Biochemist: A threonine at the end of a helix offers this site a methyl group, a hydroxyl and a backbone that can hydrogen-bond. It belongs to our target, a VapC family toxin of a type II toxin-antitoxin system from a Candidatus Pacearchaeota archaeon.

The target sequence is MEDSVCLDTDILIDLLRNKQEVVKWINENQEKVTLATTIINVFELYCGIYNYEFPEKKIEAVEELLSTLIILDLSLDIVQNASKEYGKLRKEGQLIGNEDLLIGATAFSAGFVLKTNNKKHFERIKGLKLI

The starting minibinder, 77 residues long, is MTPREIVVAIERNGREGFIFGQQIAAAPDAPGAEEAAEELREMTLETLAAIAIYAELFPEYRERLLRLERALRRRLQ

A model of the two together, with the target as the first chain:
């Protein structure tokens, strides 16, 4: 049973858009699991927001959602491990985006399962559990 | 309950309020919208009251709780 679930950026966006499948999943699971996201997901979310014409209201909703989640930080160990994984994936011709690599490494280091709609990229990170 | 469990429960209550608030905003003219807004306000005030107590009792969680407090106070504006 997953006790700790990290929400990827696409899941956070779905929740901000009130997508019913994600809302239902949160309502059904949030008493059973600890919910988090990573500081890299936070960065991606704000970057996406600044593409909107009226970012002030979007920023407030993002701040409110994020205030209800654990924010998993980067560390030197996480960055070093992610860099080793980067080199391995580059040699294998299996590169993923730098942000996805850092997200996966952060979630893995914290022992979190990653909830994402983008499993094909993250499954290249060995040891990371996905839902 | 442990301090961690209490803080996670407070954050969960805040998240329930966020989801409820999104639903209210999506249907502002629906029957019962004013009553739902009042309920959200009451939930928010109760969560703020819990933060006021536990931010002082759990120094290691204070910054997390204060981040939630700021968001909740903005919700009441």
């Amino acid at each position: 049973m997953e006790d700790s679930v990290c929400l990827d950026t696409d899941i956070l966006i779905d929740l901000l858009r009130n997508k019913q499948e994600v809302v239902k999943w949160i309502n059904e699971n949030q008493e059973k699991v600890t919910l988090a996201t990573t500081i890299i997901n936070v960065f991606e979310l704000y970057c996406g927001i600044y593409n909107y014409e009226f970012p002030e209201k979007k920023i407030e909703a993002v701040e409110e959602l994020l205030s209800t989640l654990i924010i998993l930080d980067l560390s030197l160990d996480i960055v070093q491990n992610a860099s080793k994984e980067y080199g391995k994936l580059r040699k294998e011709g299996q590169l993923i985006g730098n942000e996805d690599l850092l997200i996966g490494a952060t979630a893995f280091s914290a022992g979190f399962v990653l909830k994402t709609n983008n499993k094909k990229h993250f499954e290249r990170i060995k040891g990371l559990k996905l839902i | 309950m442990t301090p961690r469990e209490i803080v996670v429960a407070i954050e969960r209550n805040g998240r329930e309020g966020f989801i409820f608030g999104q639903q209210i905003a999506a249907a502002p003219d629906a029957p019962g919208a004013e009553e739902a807004a009042e309920e959200l306000r009451e939930m928010t005030l109760e969560t703020l009251a819990a933060i006021a107590i536990y931010a002082e009792l759990f120094p290691e969680y204070r910054e997390r709780l204060l981040r939630l407090e700021r968001a909740l106070r903005r919700r009441l504006q």

How do they meet?

Structural biologist: The binder's first helix lies across that threonine, Thr68, and a hydrophobic patch including the target's Leu15, Ile26 and Leu65. Its third helix faces the target's acidic Glu60, Glu63 and Glu64. All structures and binding effects here are computational predictions, not measurements. Each round is built on and compared with the best design so far, the reference.

Biochemist: What comes of changing arginine 64 to phenylalanine, in the binder's third helix?

Structural biologist: Predicted binding is greatly reduced. The arginine rests against the target's Ile70, which might seem a good partner for an aromatic ring, but the variant cannot be placed reliably, so its contacts offer no explanation.

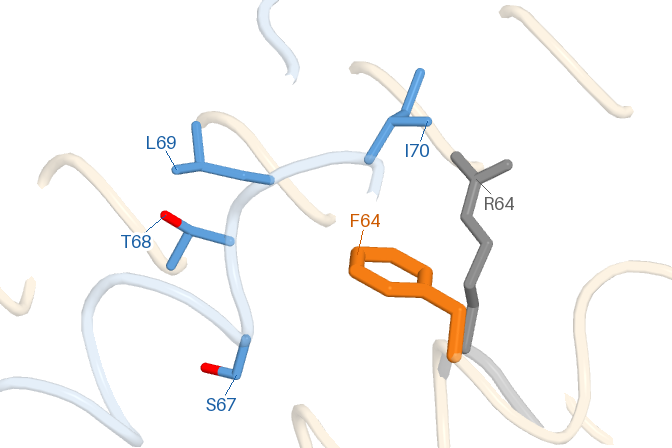
Arginine 64 to phenylalanine, overlaid on the reference pose, with the old side chain gray, the new one orange and target residues Ser67 through Ile70 blue. Each close-up shows one of several predicted models, with close polar atoms joined by dashes; the discussion ignores those that don't recur across predictions.

Biochemist: And glutamate 11 to histidine in the first helix, with alanine 71 to leucine in the third?

Structural biologist: The calculation strongly disfavors the pair. In the reference, Glu11 lies against the target's Thr68 and Ala71 against its Glu64. The variant's placement is uncertain, and neither substitution can be blamed alone.

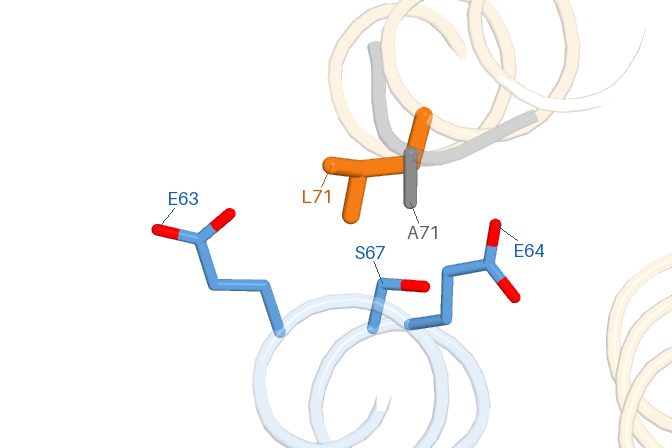
Alanine 71 to leucine, beside target Glu63, Glu64 and Ser67.

Biochemist: What about glutamate 16 to lysine, in the first helix?

Structural biologist: Predicted binding is improved, and this becomes the reference. Glu16 sits near the target's Glu31, negative against negative, whereas lysine forms a salt bridge with it. The binder's Arg12 also gains a bridge to Glu31, although its Gln22 loses a hydrogen bond to the backbone of target Leu16. Turning repulsion into attraction probably explains the gain.

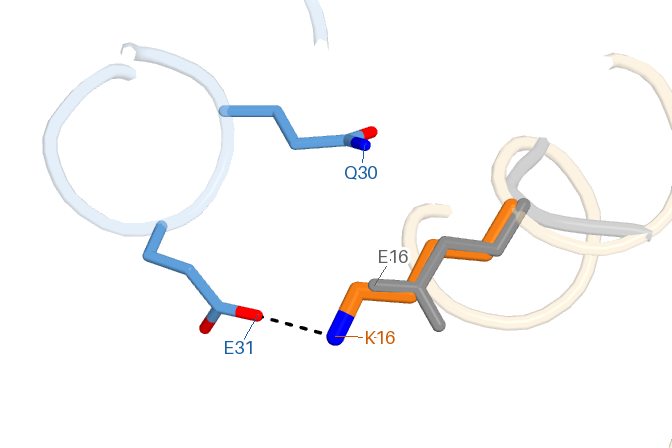
Glutamate 16 to lysine, with target Gln30 and Glu31.

Biochemist: Along the same helix, how do glycine 14 to alanine and glutamine 22 to leucine fare together?

Structural biologist: They are disfavored. Position 14 only grazes the target's Thr68 either way. Gln22 now hydrogen-bonds to the backbone of target Leu15, while leucine merely brushes that residue, Leu16 and Asn18. Giving up a hydrogen bond for so little packing may be the cost, though the alanine could contribute.

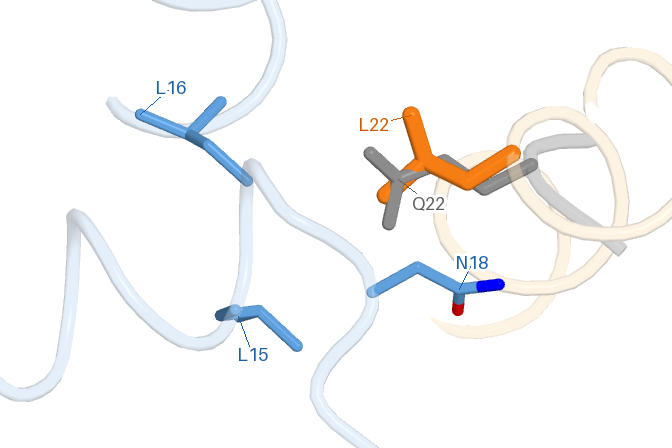
Glutamine 22 to leucine, near target Leu15, Leu16 and Asn18.

Biochemist: What does glutamate 11 to isoleucine do?

Structural biologist: It sharply reduces predicted binding. Isoleucine still sits against the target's Thr68, and the binder even gains hydrogen bonds to the target backbone, from Arg12 to Gln30 and from Arg64 to Ser67 and Leu69. The contacts do not account for this result.

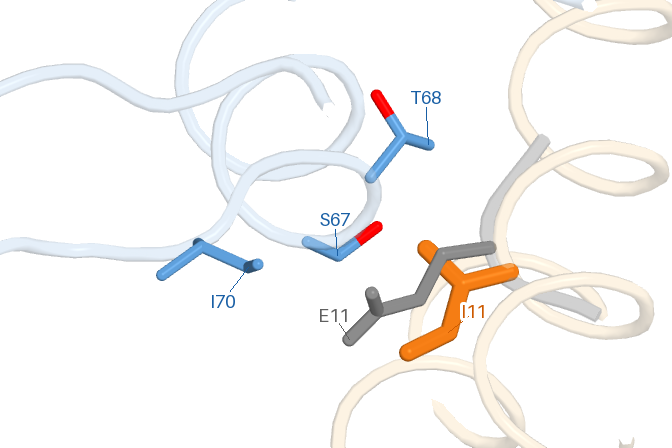
Glutamate 11 to isoleucine, with target Ser67, Thr68 and Ile70.

Biochemist: Over on the third helix, what about arginine 74 to alanine?

Structural biologist: That is heavily disfavored. Arg74 lies along the target's Glu60 and forms a salt bridge with its Glu63, while alanine keeps no consistent contact. This acidic stretch seems to call for a long, positively charged side chain.

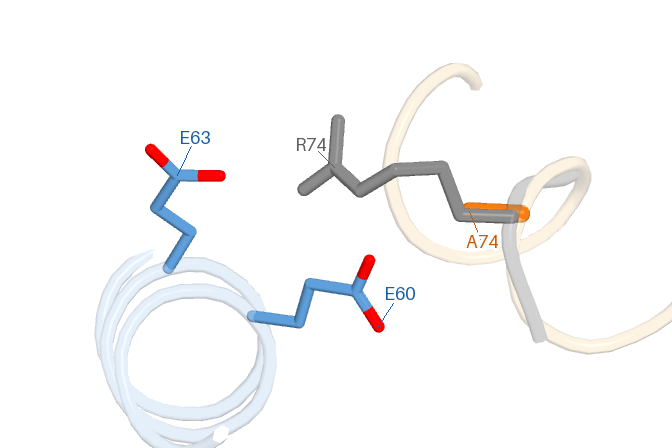
Arginine 74 to alanine, opposite target Glu60 and Glu63.

Biochemist: How does the round with arginine 15 to asparagine, in the first helix, turn out?

Structural biologist: Predicted binding falls steeply. Arg15 hydrogen-bonds to the target's Gln30 and Thr68 backbone, and packs against its Leu35 and Thr68. Asparagine still bonds to Gln30 and Thr68 but no longer reaches Leu35. Elsewhere, despite new hydrogen bonds to the target backbone, the binder's Glu11 loses its packing against Thr68 and its Arg12 loses the bridge to Glu31. Arginine's reach may matter as much as its polarity.

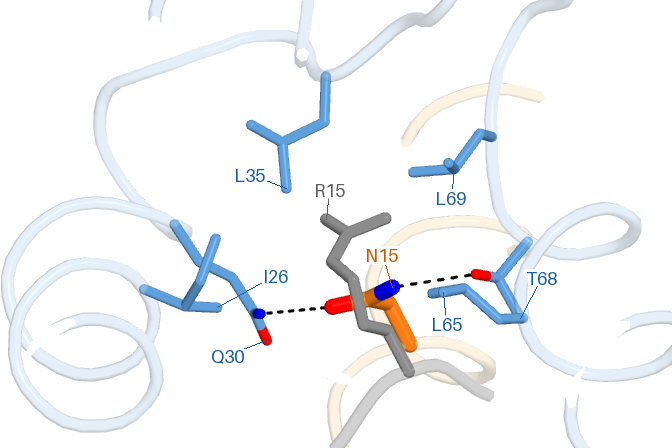
Arginine 15 to asparagine, among target residues including Gln30, Leu35 and Thr68.

Biochemist: And lysine 16 to histidine, next door?

Structural biologist: The calculation disfavors it by a wide margin. The salt bridge to the target's Glu31 disappears, and histidine, shorter and mostly neutral, finds no lasting partner. Together with the glutamate result, this suggests that the positive charge itself is useful here.

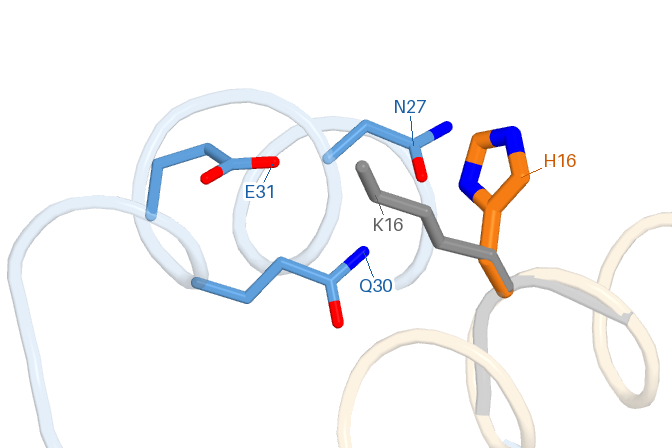
Lysine 16 to histidine, near target Asn27, Gln30 and Glu31.

Biochemist: What happens with arginine 15 to lysine?

Structural biologist: Predicted binding is much reduced, and no dependable arrangement of the complex emerges. Charge alone is apparently insufficient. Arginine's flat guanidinium group donates hydrogen bonds in several directions, which may help it link the target's Gln30 and Thr68 as lysine cannot.

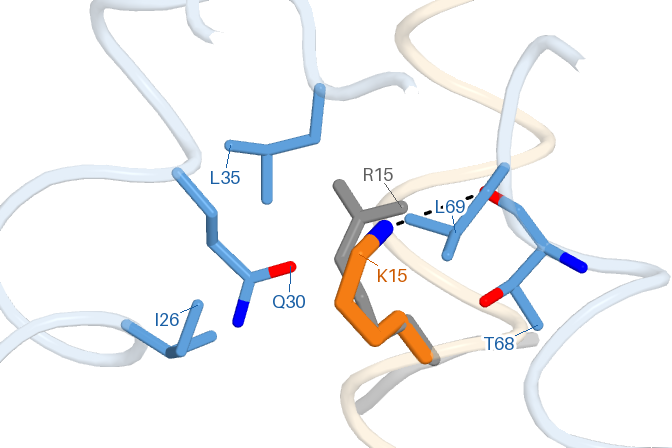
Arginine 15 to lysine, with target Ile26, Gln30, Leu35, Thr68 and Leu69.

Biochemist: Near the start of the first helix, what about arginine 4 to glutamate with valine 8 to leucine?

Structural biologist: The pair is favored, and both substitutions join Lys16 in the reference. Going into this round, Arg4 and Val8 only skim the target's Thr34. Glu4 makes no persistent contact, but Leu8 reaches the target's Ile70. That hydrophobic packing is a plausible cause, although neither substitution is tested alone.

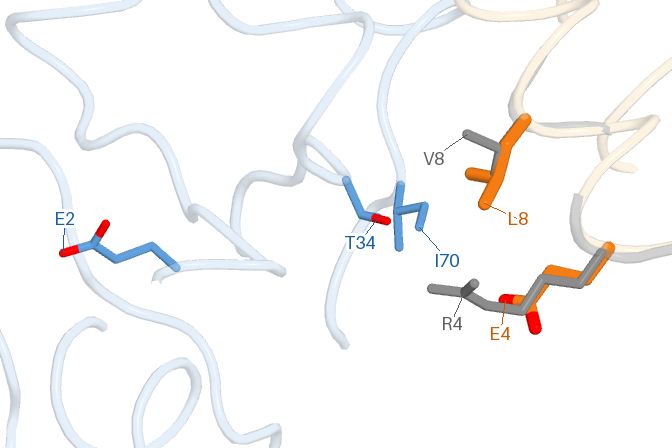
Valine 8 to leucine and arginine 4 to glutamate, with target Glu2, Thr34 and Ile70.

Biochemist: Further along that helix, how does isoleucine 19 to threonine do?

Structural biologist: There is a large reduction in predicted binding. Ile19 nestles against the target's Leu15 and Ile26, whereas threonine meets its Val23 instead. The binder shifts, and its Arg67 comes away from target Ser67. A smaller, polar side chain probably fills this hydrophobic patch poorly.

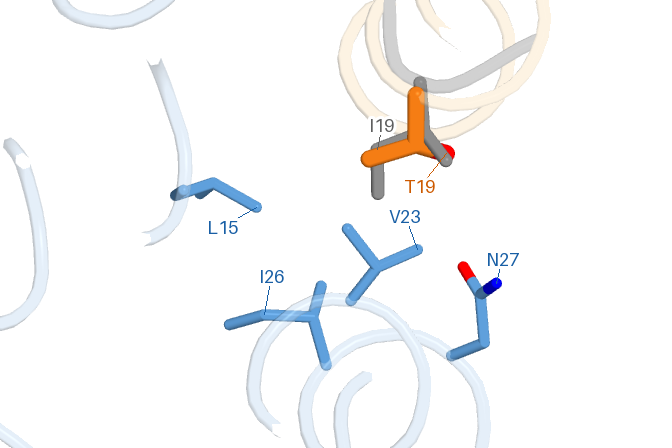
Isoleucine 19 to threonine, beside target Leu15, Val23, Ile26 and Asn27.

Biochemist: And glutamate 11 to phenylalanine with glutamine 23 to lysine, both in the first helix?

Structural biologist: They are strongly disfavored. Phenylalanine keeps the contact with target Thr68. Gln23 lightly touches the target's Asn18 and Val23, and lysine only Asn18. The binder's Arg67 again loses its packing against Ser67, but these modest changes do not show which substitution is responsible.

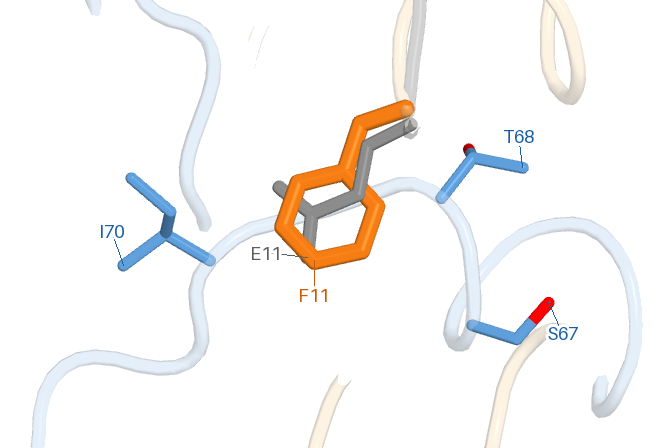
Glutamate 11 to phenylalanine, near target Ser67, Thr68 and Ile70.

Biochemist: What is the call on arginine 15 to glutamate?

Structural biologist: Predicted binding drops far below the reference, with no trustworthy placement of the binder. Glutamate is shorter and cannot donate hydrogen bonds when charged, so it presumably cannot reproduce arginine's links to the target's Gln30, Leu35 and Thr68.

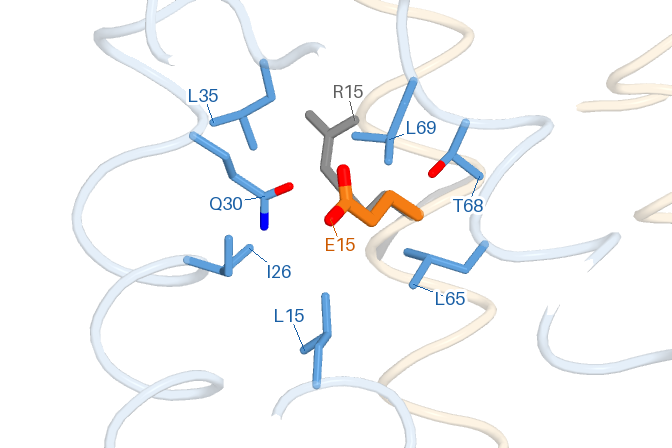
Arginine 15 to glutamate, overlaid on the reference pose, with target residues including Gln30, Leu35 and Thr68.

Biochemist: Back in the third helix, what about arginine 74 to tyrosine?

Structural biologist: The calculation heavily disfavors it. The modelled complex is too uncertain to read contacts from, but a neutral ring cannot replace the salt bridge to the target's Glu63. Since small alanine and large tyrosine both fare badly, lost charge is a likely common cause.

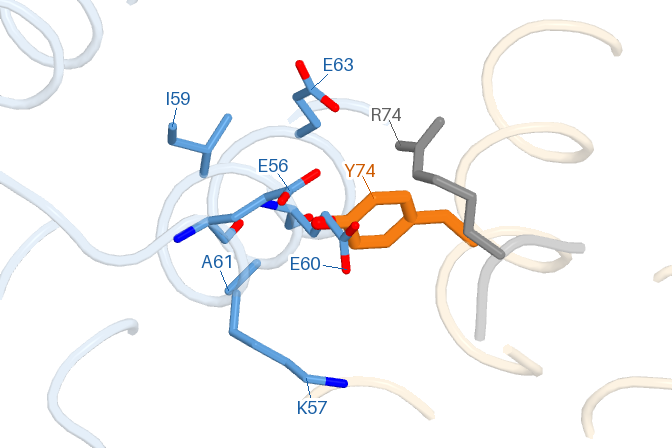
Arginine 74 to tyrosine, overlaid on the reference pose, with target residues including Glu56, Glu60 and Glu63.

Biochemist: How about glycine 14 to glutamate, in the first helix?

Structural biologist: Predicted binding is greatly reduced. Glutamate packs against the target's Thr68, which glycine hardly reaches, but brings a negative charge close to the target's Glu64. The binder's Leu68 gains contact with Thr68, while its Leu8 loses Ile70. Repulsion and that lost contact may outweigh the added packing.

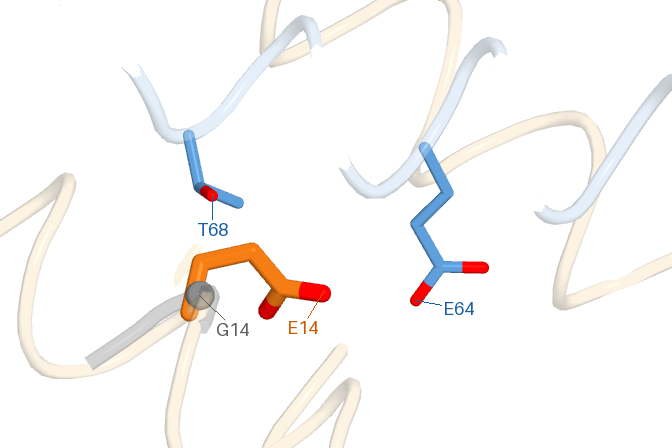
Glycine 14 to glutamate, with target Glu64 and Thr68.

Biochemist: What follows from changing the binder's arginine 64 to methionine?

Structural biologist: It is strongly disfavored. Arg64 by now only grazes the target's Ile70, and methionine holds no regular contact. So small a difference does not explain the result, although methionine and phenylalanine both remove a positive charge facing an acidic target.

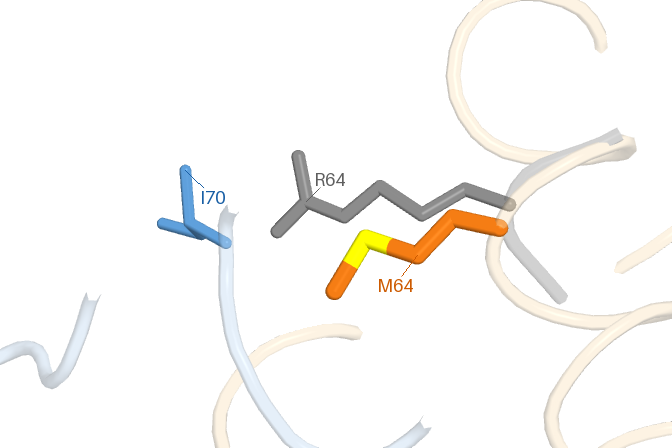
Arginine 64 to methionine, near target Ile70.

Biochemist: And alanine 71 to asparagine, on the same helix?

Structural biologist: Predicted binding is essentially unchanged, so the reference keeps alanine. Ala71 touches the target's Glu64, while asparagine also meets its Glu63 and Ser67 and hydrogen-bonds to the Glu64 backbone. The cost of stripping water from the amide may cancel those gains.

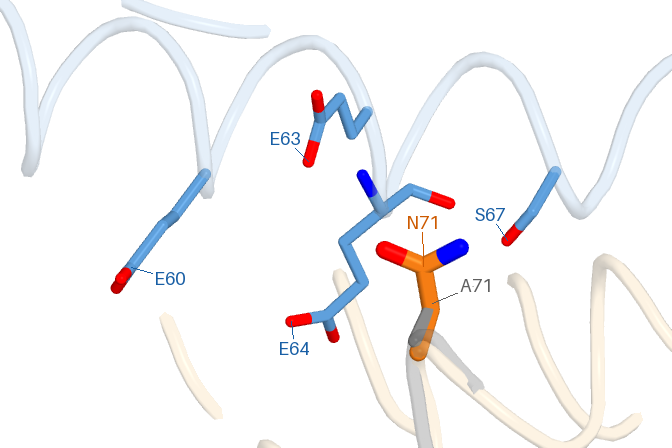
Alanine 71 to asparagine, with target Glu60, Glu63, Glu64 and Ser67.

Biochemist: What does glutamate 11 to glutamine do, in the first helix?

Structural biologist: It improves predicted binding and enters the reference. Glutamine keeps the packing against the target's Thr68 and adds hydrogen bonds to the backbone of Ser67 and Leu69 on either side. The binder's Gln22 also settles against target Asn18. The likely reason is that an amide retains glutamate's shape but can donate hydrogen bonds to backbone carbonyls, which a carboxylate or a hydrophobic side chain cannot.

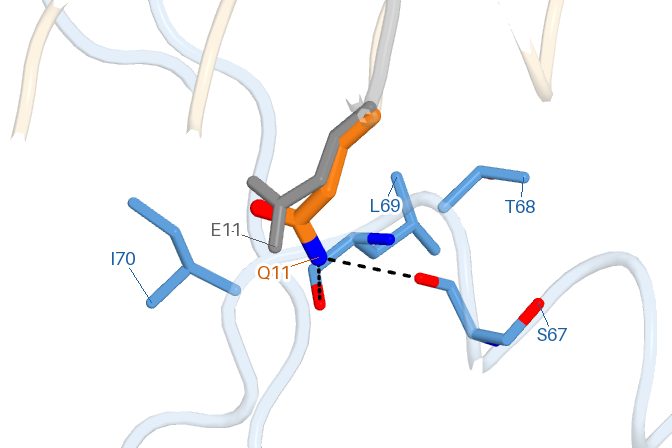
Glutamate 11 to glutamine, beside target Ser67, Thr68, Leu69 and Ile70.

Biochemist: Which design comes out best overall?

Structural biologist: The one carrying arginine 4 to glutamate, valine 8 to leucine, glutamate 11 to glutamine and glutamate 16 to lysine. Its predicted binding is far better than the starting design's, and its interface is modelled with confidence.

Its sequence is MTPEEIVLAIQRNGRKGFIFGQQIAAAPDAPGAEEAAEELREMTLETLAAIAIYAELFPEYRERLLRLERALRRRLQ

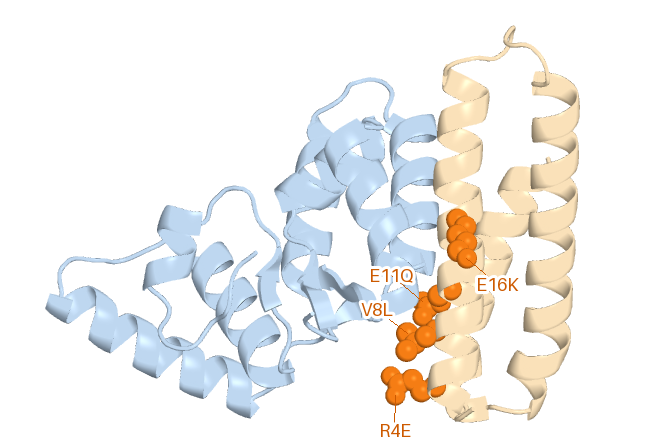
The whole final complex, with the target pale blue, the binder pale orange and the side chains that differ from the start as orange spheres.

Biochemist: So what does this target want from a binder?

Structural biologist: On the binder's first helix, the predictions favor hydrogen-bond donors that reach the target backbone around Thr68: glutamine at 11 and, specifically, arginine at 15. They favor positive charge facing the target's Glu31, supplied by Lys16 and Arg12, and hydrophobic bulk at 19 against its Leu15 and Ile26. Leu8 against target Thr34 and Ile70, and Gln22 at the target's Leu15 backbone, also look useful, though that evidence comes from paired substitutions.

On the third helix, they favor arginine at 74 for the target's Glu63 and, for less clear reasons, arginine at 64, while 71 accepts alanine or asparagine. The binder's Phe18 covers target Glu64 and Leu65, and its Arg75 bridges to Glu64, but like Arg12 they are never varied.

The calculations argue against placing acidic side chains beside the target's Glu31 or Glu64, replacing the binder's arginines at 15, 64 or 74, making position 11 hydrophobic, or making 19 small and polar. Extra contacts alone do not ensure better predicted binding, which seems to depend on matching each part of the site in charge, reach and hydrogen bonding.